Side-chain recognition between an antibody Fv and a proteinase inhibitor

The target is the probable pancreatic secretory proteinase inhibitor of Percomorphaceae.

Target sequence: MTGRLVLLGLLLICVAADEADNSGFVREPSCPDREIVACPLNLAPVCGSDGNTYANECTLCVRRQTTKMNILIVKEKSC

Starting Fv, with its heavy (H:) and light (L:) chains each numbered sequentially: VH: QVQLVQSGAEVKETGESLNISCKVSGNNFDLYLISWVRQMPGNGLEWMGRIYPAQSDINYRPSFQGHVTISADKSTSTAYLQWRSLKASDTAMYYCARVDYSEDDDDGDVSYTVIWGQGTMVTVSS VL: EIVMTQSPLTLPVTPGAPASISCRSSQSLPRWKGYTYLDWYLQKPGQSPQLLIYLVSNRASGVPDRFSGSGSGTDFTLKISRVEAEDVGVYYCMQSWGTADFGQGTRLEIK

In silico complex, binder last:
Amino acid sequence: MTGRLVLLGLLLICVAADEADNSGFVREPSCPDREIVACPLNLAPVCGSDGNTYANECTLCVRRQTTKMNILIVKEKSC
Amino acid sequence: QVQLVQSGAEVKETGESLNISCKVSGNNFDLYLISWVRQMPGNGLEWMGRIYPAQSDINYRPSFQGHVTISADKSTSTAYLQWRSLKASDTAMYYCARVDYSEDDDDGDVSYTVIWGQGTMVTVSS
Amino acid sequence: EIVMTQSPLTLPVTPGAPASISCRSSQSLPRWKGYTYLDWYLQKPGQSPQLLIYLVSNRASGVPDRFSGSGSGTDFTLKISRVEAEDVGVYYCMQSWGTADFGQGTRLEIK
């Protein structure tokens, strides 16, 4: 299901629901309180609220710690 | 089916540059991890580094940092391993590998497969 | 970097007998979201490596159920319940936290 098709096929209400899937529901990443010195090398992509695709949630957590930005997860997949 | 096709064998001298390639068939090249693995003659496997092309996110084994460069070209679906100056100790078989994982939409389970290239033999004489 | 140490380095086995390969890490392998990133690979003679076991105990697609993996912390084991001739090759454990680190390999041979 794509937001483009929903926008065209139904009123804007349905398109907003598809796009709000990405913007109306953000998740707080599960980051440890300690400094993260290494991450697993697996691929389990997440889309950050900063617009970056992270290879996995651990790498997003490292970015939060190094930048002090409050990056949230807006998709459980690549952006 | 996805295939990783590597460039052909190389015979080089110390100090020469080299660029070997790994072309990945199929779609969505930039959404998968590509790793490079070295196997010196008569020896085991040694991970060199990996790239996530979607973000140009690269991790190196520290001993290879600065000696090799890992890169990718999304438009040709090709990953590269490059040396600016080869050493005799670079004589080895080099593999690329792609980690494919799948998610069962019904159960949410994750499973992994790894697809390997055929290898590129590099011989460096002094 | 984590040093992975396998034993034995050479494992001669009578066909049909069980085999067991040990992999020990220089430090307890970190867990993330309940997973330990420890895999097993087989390299058959003249071939590229192939994945056998991922995340300690999960068999990769097409891998027979006579292969099993187990372990935690620093100690991990690959078992083959009944060795067959096609199982000949070099077995590697690999951890993938921070860096990917292979063990030195175990050569399985039919005696």

All structures and binding effects described here are computed predictions, not measurements.

The first mutant combines L:W32V and L:Y37L in CDR-L1 with L:W97K in CDR-L3, and ranks far lower than the starting design. All three original rings touch target P40 (target residues carry no prefix). L:W32 also reaches P32 and C58, L:Y37 reaches N42, and L:W97 lies against A38 and C39. The mutant cannot be placed reliably, so its contacts are unknown, but it plausibly loses an aromatic enclosure well suited to a proline ring.

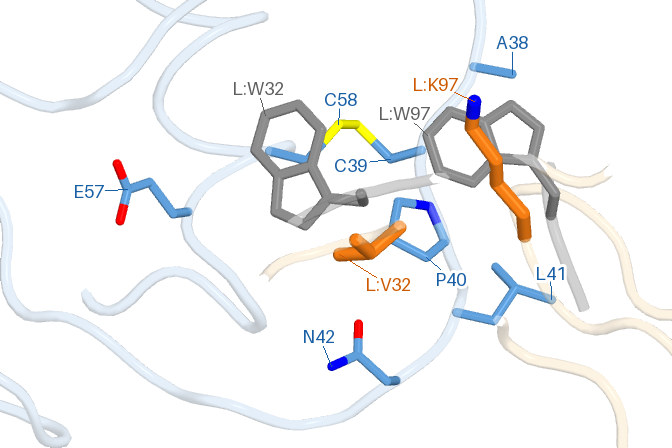
L:W32V and L:W97K are laid onto the earlier pose near A38 to N42, with old side chains gray, new ones orange and target residues blue. Dashes in these pictures mark polar contacts in a single prediction; the discussion ignores those that don't recur across predictions.

With H:Q55S in CDR-H2, L:W32M and L:Y37W, computed binding goes down sharply. Originally H:Q55 rests on T53, while the two light-chain rings share P40. No dependable arrangement emerges for the mutant. Methionine lacks the flat face of tryptophan, and a larger ring may not fit at L:37, but the effects cannot be separated.

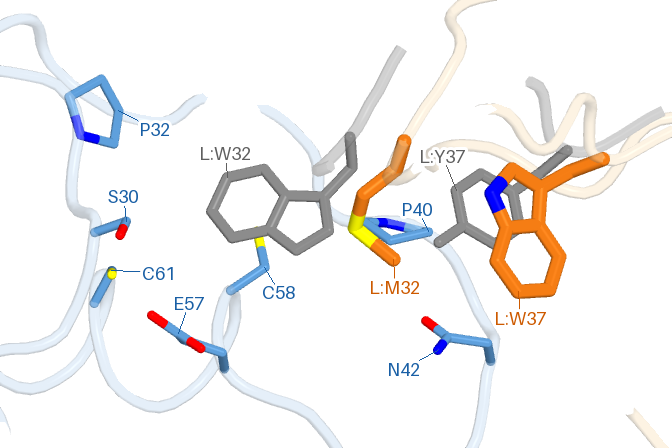
L:W32M and L:Y37W are shown with target P32, P40, N42 and C58.

H:E103Y, in CDR-H3, is predicted to be tolerated, ranking about level with the start. The glutamate has no steady partner, whereas the tyrosine lies against E76. Elsewhere, H:L33 gains contact with N42 and H:Y101 with A44. These additions bring no clear advantage, and the substitution is not kept.

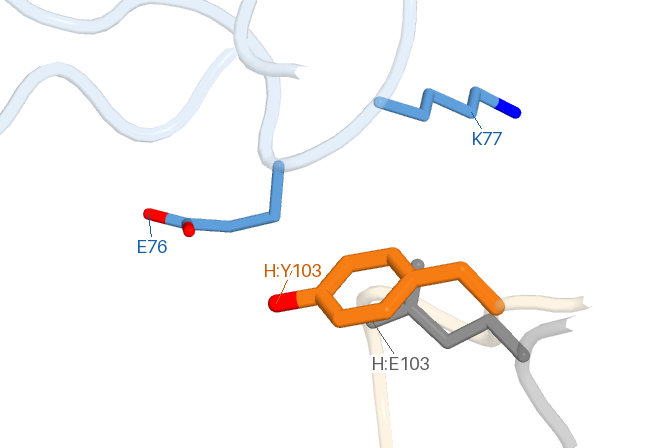
H:E103Y is shown near target E76 and K77, with the old binder laid onto the new pose.

H:Q55F alone is disfavored by the calculation. Glutamine touches T53, on a target strand, but the phenylalanine mutant has no trustworthy placement. A rigid ring may be too bulky for this spot.

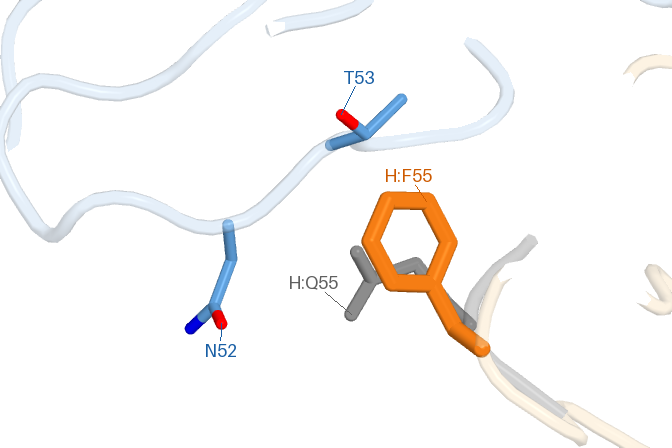
H:Q55F is laid onto the earlier pose beside target N52 and T53.

When H:Q55F is joined by L:K33N and L:W97L, predicted affinity decreases relative to the start. In CDR-L1, L:K33 forms a salt bridge with the helix residue E57, which neutral asparagine cannot reproduce. Leucine also offers less surface than tryptophan to A38, C39 and P40. The new contacts are uncertain, as is the cost of each substitution.

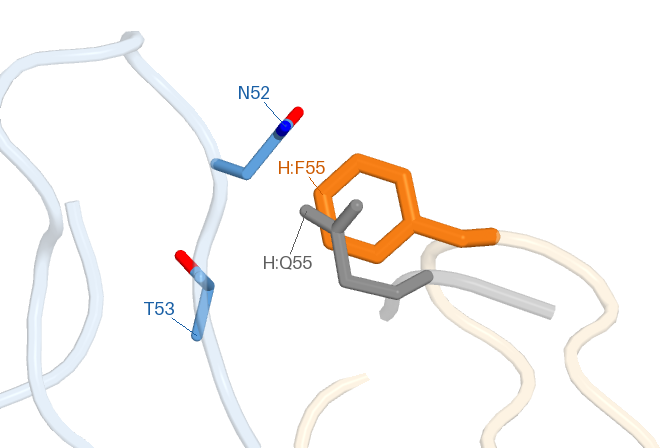
H:Q55F from this triple mutant is laid onto the earlier pose near target N52 and T53.

The combination of H:Y52H, L:G98S and L:T99D is predicted to be severely damaging. H:Y52, in CDR-H2, spans L43, T53, Y54 and A55. In CDR-L3, L:G98 makes a backbone-to-backbone hydrogen bond with C39, and L:T99 grazes L41. The mutant's binding geometry is unresolved, but a smaller ring, a less flexible backbone and a charge near leucine could each contribute.

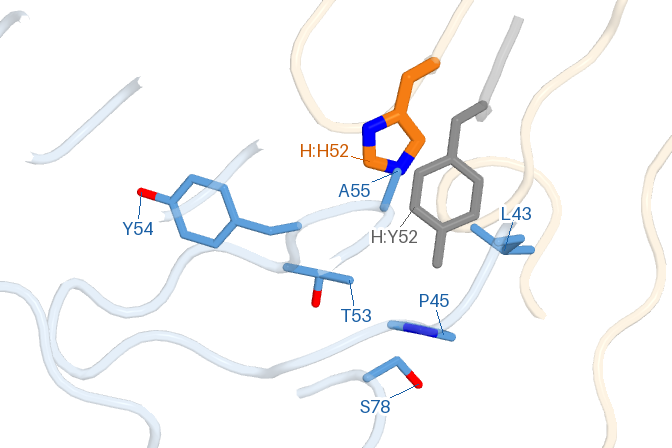
H:Y52H is shown with target L43, T53, Y54 and A55.

A mutant carrying H:Y32W in CDR-H1, L:W97L and L:G98A ranks lower. H:Y32 only brushes L43, whereas the two light-chain residues hold the stretch from A38 to P40 through side-chain packing and a backbone hydrogen bond. Disturbing that pair is a reasonable explanation, though there is no reliable mutant structure to confirm it.

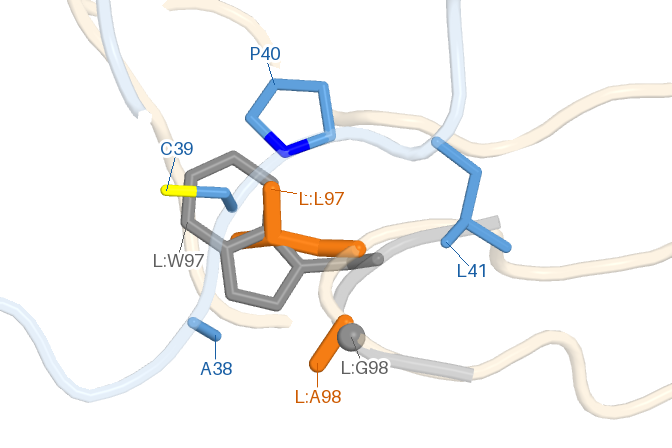
L:W97L and L:G98A are shown along target A38 to L41.

Computed binding goes down with L:S96D in CDR-L3. The serine sits against L41, and their backbones share a hydrogen bond. The aspartate cannot be located with confidence, but burying its charge beside a hydrophobic side chain would probably be costly.

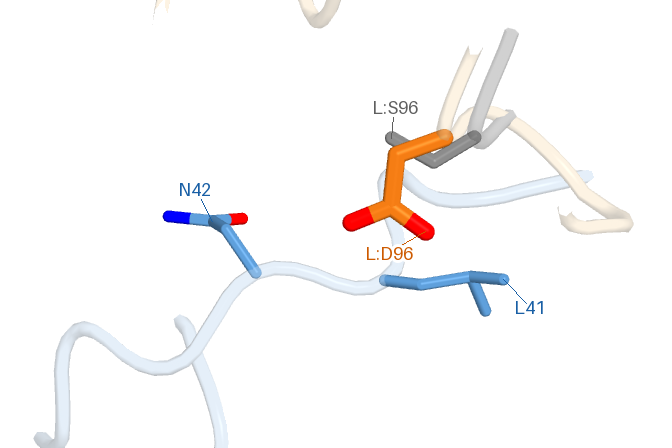
L:S96D is shown beside target L41 and N42.

The calculation disfavors L:G98W. Glycine pairs its backbone with that of C39, and whether this bond survives in the mutant is unclear. Every replacement tried here belongs to a lower-ranking mutant, suggesting that the close approach suits a residue without a side chain, although only tryptophan is tested alone.

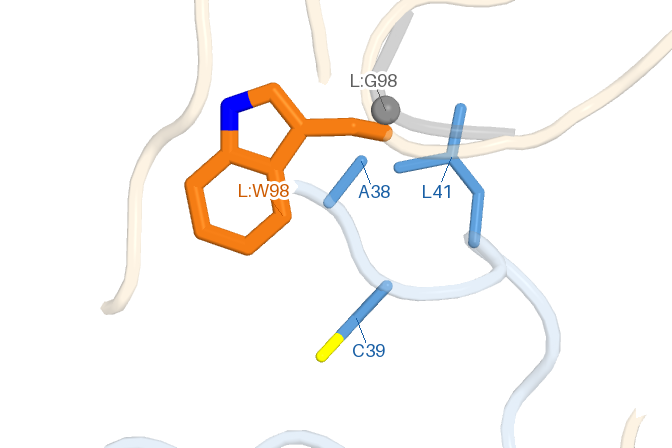
L:G98W is shown with target A38, C39 and L41.

Together, H:L31V in CDR-H1, H:N59I in CDR-H2 and L:W32I decrease predicted affinity greatly. H:L31 only skims L43 and S78, and H:N59 has no consistent contact, while L:W32 covers P32, P40 and C58. The mutant adopts no convincing pose. Loss of the tryptophan is the likeliest cause, since every mutant lacking it ranks far lower, but it is never replaced on its own.

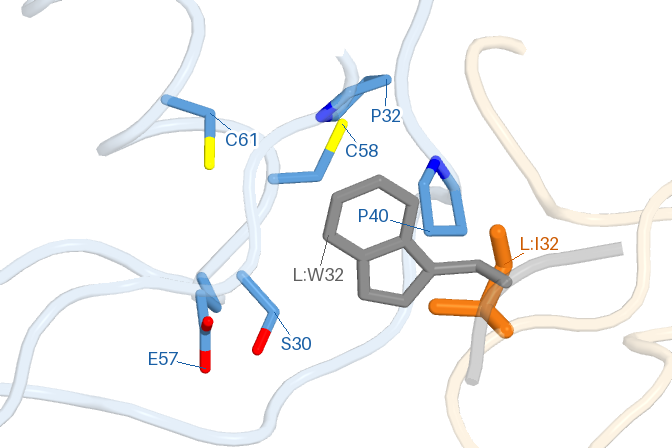
L:W32I is laid onto the earlier pose among target P32, P40, E57 and C58.

L:W97Y is predicted to be advantageous. Tyrosine lies against A38, C39 and P40 just as tryptophan does, and H:L33 gains a contact with N42. The smaller aromatic may fit this target loop more comfortably, though its unchanged partners do not explain the gain. This mutant becomes the best design so far, and the substitution is carried forward.

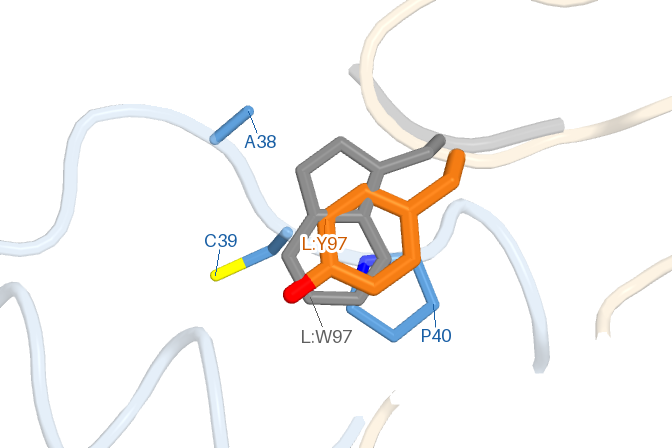
L:W97Y is shown against target A38, C39 and P40.

On that background, H:Q55V, H:E103Y and H:Y112K increase predicted affinity greatly. Valine keeps the contact with T53, giving up the glutamine's contact with N52 and its hydrogen bond to the T53 backbone. In CDR-H3, H:Y112 hydrogen-bonds to N42 and the L43 backbone, but the lysine replacing it has no lasting contact. Instead, H:Y103 hydrogen-bonds to N42 and rests on A44. H:Y101 also gains N42, while H:L33 loses it and H:Y52 loses Y54.

Since H:E103Y alone makes little difference to the starting design, removing H:Y112 may free a place for the new tyrosine beside N42. Compact valine may also suit the methyl group of T53. No single substitution can take the credit, and all three pass into the best design so far.

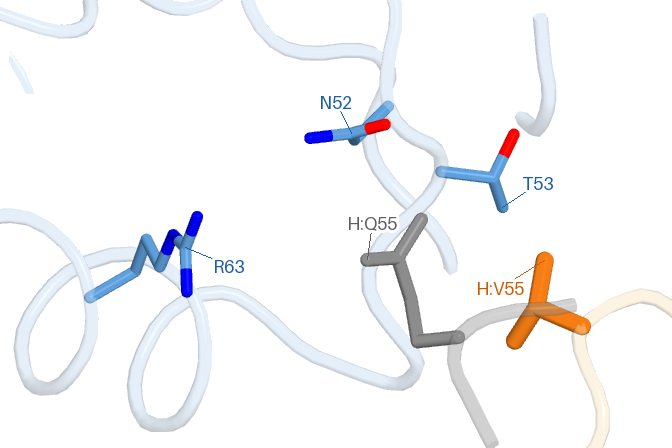
H:Q55V is shown with target N52, T53 and R63.

Adding H:R50P, H:Y101R and the reversion L:Y97W sends computed binding far down. In CDR-H2, proline loses the faint contacts of H:R50 with L41 and A55. Where H:Y101 lies against N42 and L43, arginine merely brushes L43. The restored tryptophan keeps the same partners as tyrosine. Elsewhere, H:L33 loses L43, H:N59 loses a contact it has acquired with L41, and H:Y103 loses its hydrogen bond to N42, suggesting a wider loosening of the heavy chain's hold.

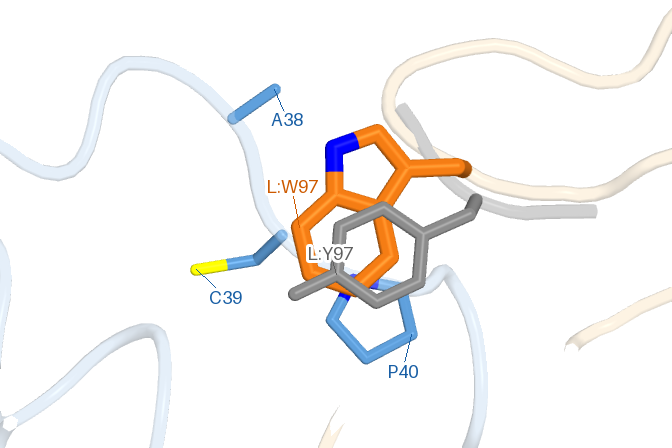
L:Y97W is shown against target A38, C39 and P40.

H:L31D leaves predicted affinity essentially unchanged. Leucine and aspartate alike make only glancing contact with L43, so this position is probably exposed enough to accept a charge. The substitution is not kept.

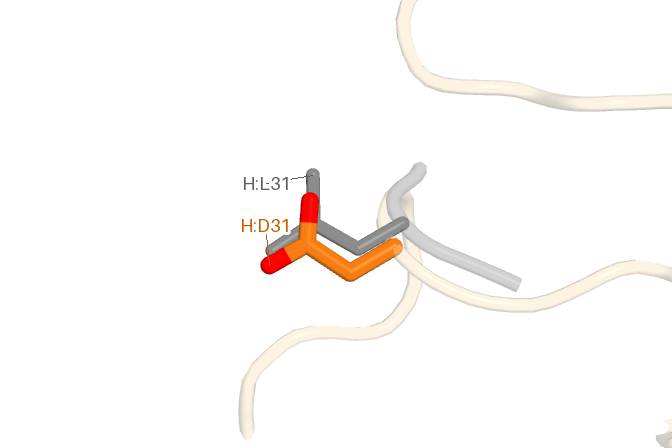
H:L31D is shown with no target residue close enough to be drawn.

H:R50K ranks lower than the best design so far. Arginine lightly touches L41 and A55, and lysine only L41. So small a difference hardly explains the result, although the guanidinium group may support the surrounding loops in a way that charge alone cannot.

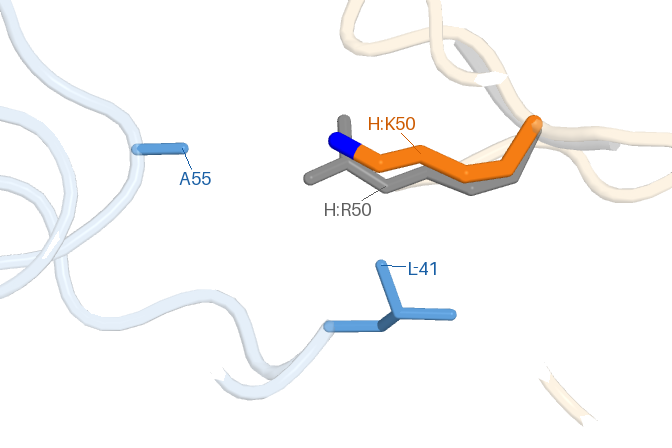
H:R50K is shown near target L41 and A55.

L:S96K is strongly disfavored by the calculation. Lysine preserves both the backbone hydrogen bond and the packing with L41, yet L:Y97 loses A38 and C39, and H:N59 loses L41. Taken with the aspartate mutant, this suggests a site suited to a small, uncharged residue, where a longer one can displace neighboring contacts while keeping its own.

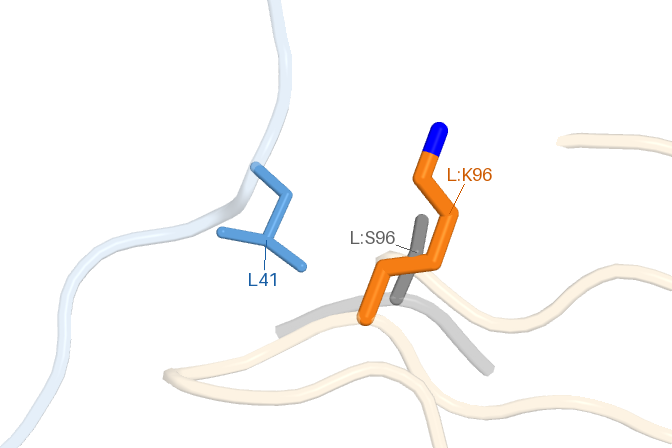
L:S96K is shown beside target L41.

With H:L33F in CDR-H1, L:Y37M in CDR-L1 and L:A100P in CDR-L3, predicted affinity decreases steeply. Beforehand, H:L33 meets L43, L:Y37 covers P40 and N42, and L:A100 just reaches L41. The mutant's placement is too uncertain to assign contacts. Crowding at L43, loss of a ring beside P40 and a constrained CDR-L3 backbone are all possible causes.

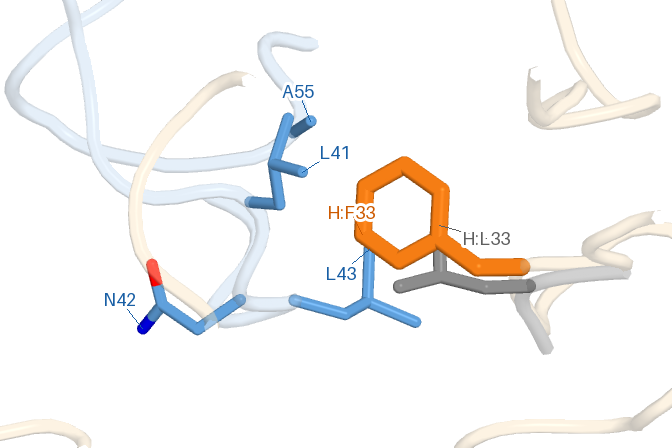
H:L33F is laid onto the earlier pose near target L41, N42, L43 and A55.

The best design overall carries H:Q55V, H:E103Y, H:Y112K and L:W97Y. It ranks far higher than the start, and its interface is modelled with confidence.

Its sequence: VH: QVQLVQSGAEVKETGESLNISCKVSGNNFDLYLISWVRQMPGNGLEWMGRIYPAVSDINYRPSFQGHVTISADKSTSTAYLQWRSLKASDTAMYYCARVDYSYDDDDGDVSKTVIWGQGTMVTVSS VL: EIVMTQSPLTLPVTPGAPASISCRSSQSLPRWKGYTYLDWYLQKPGQSPQLLIYLVSNRASGVPDRFSGSGSGTDFTLKISRVEAEDVGVYYCMQSYGTADFGQGTRLEIK

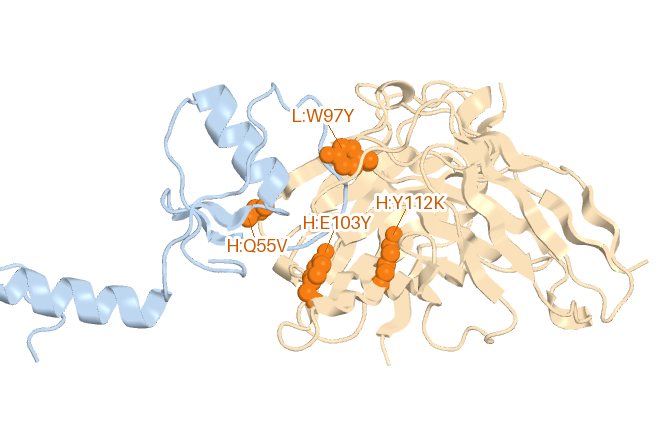
The whole final complex is shown with the target pale blue, the binder pale orange and the side chains that differ from the start as orange spheres.

The predictions favor a binder that surrounds the target loop from A38 to A44. Around P40 they favor aromatic rings: tryptophan at L:32, tyrosine at L:37, and tyrosine over tryptophan at L:97. Small L:S96 and L:G98 supply backbone hydrogen bonds to L41 and C39, while L:K33 pairs with E57. On the heavy chain, framework H:W47 and H:N59 meet L41, with arginine preferred to lysine nearby at H:50, and H:L33, H:Y52 and H:Y101 enclose L43. Valine at H:55 against T53 and tyrosine at H:103 bonded to N42 are favored as a set with lysine at H:112.

The predictions argue against charge at L:96, bulk at L:98, phenylalanine at H:55, and combinations that strip the rings from around P40 or L43. Changes at the rim, such as aspartate at H:31 or an added contact with E76, bring little predicted benefit by themselves.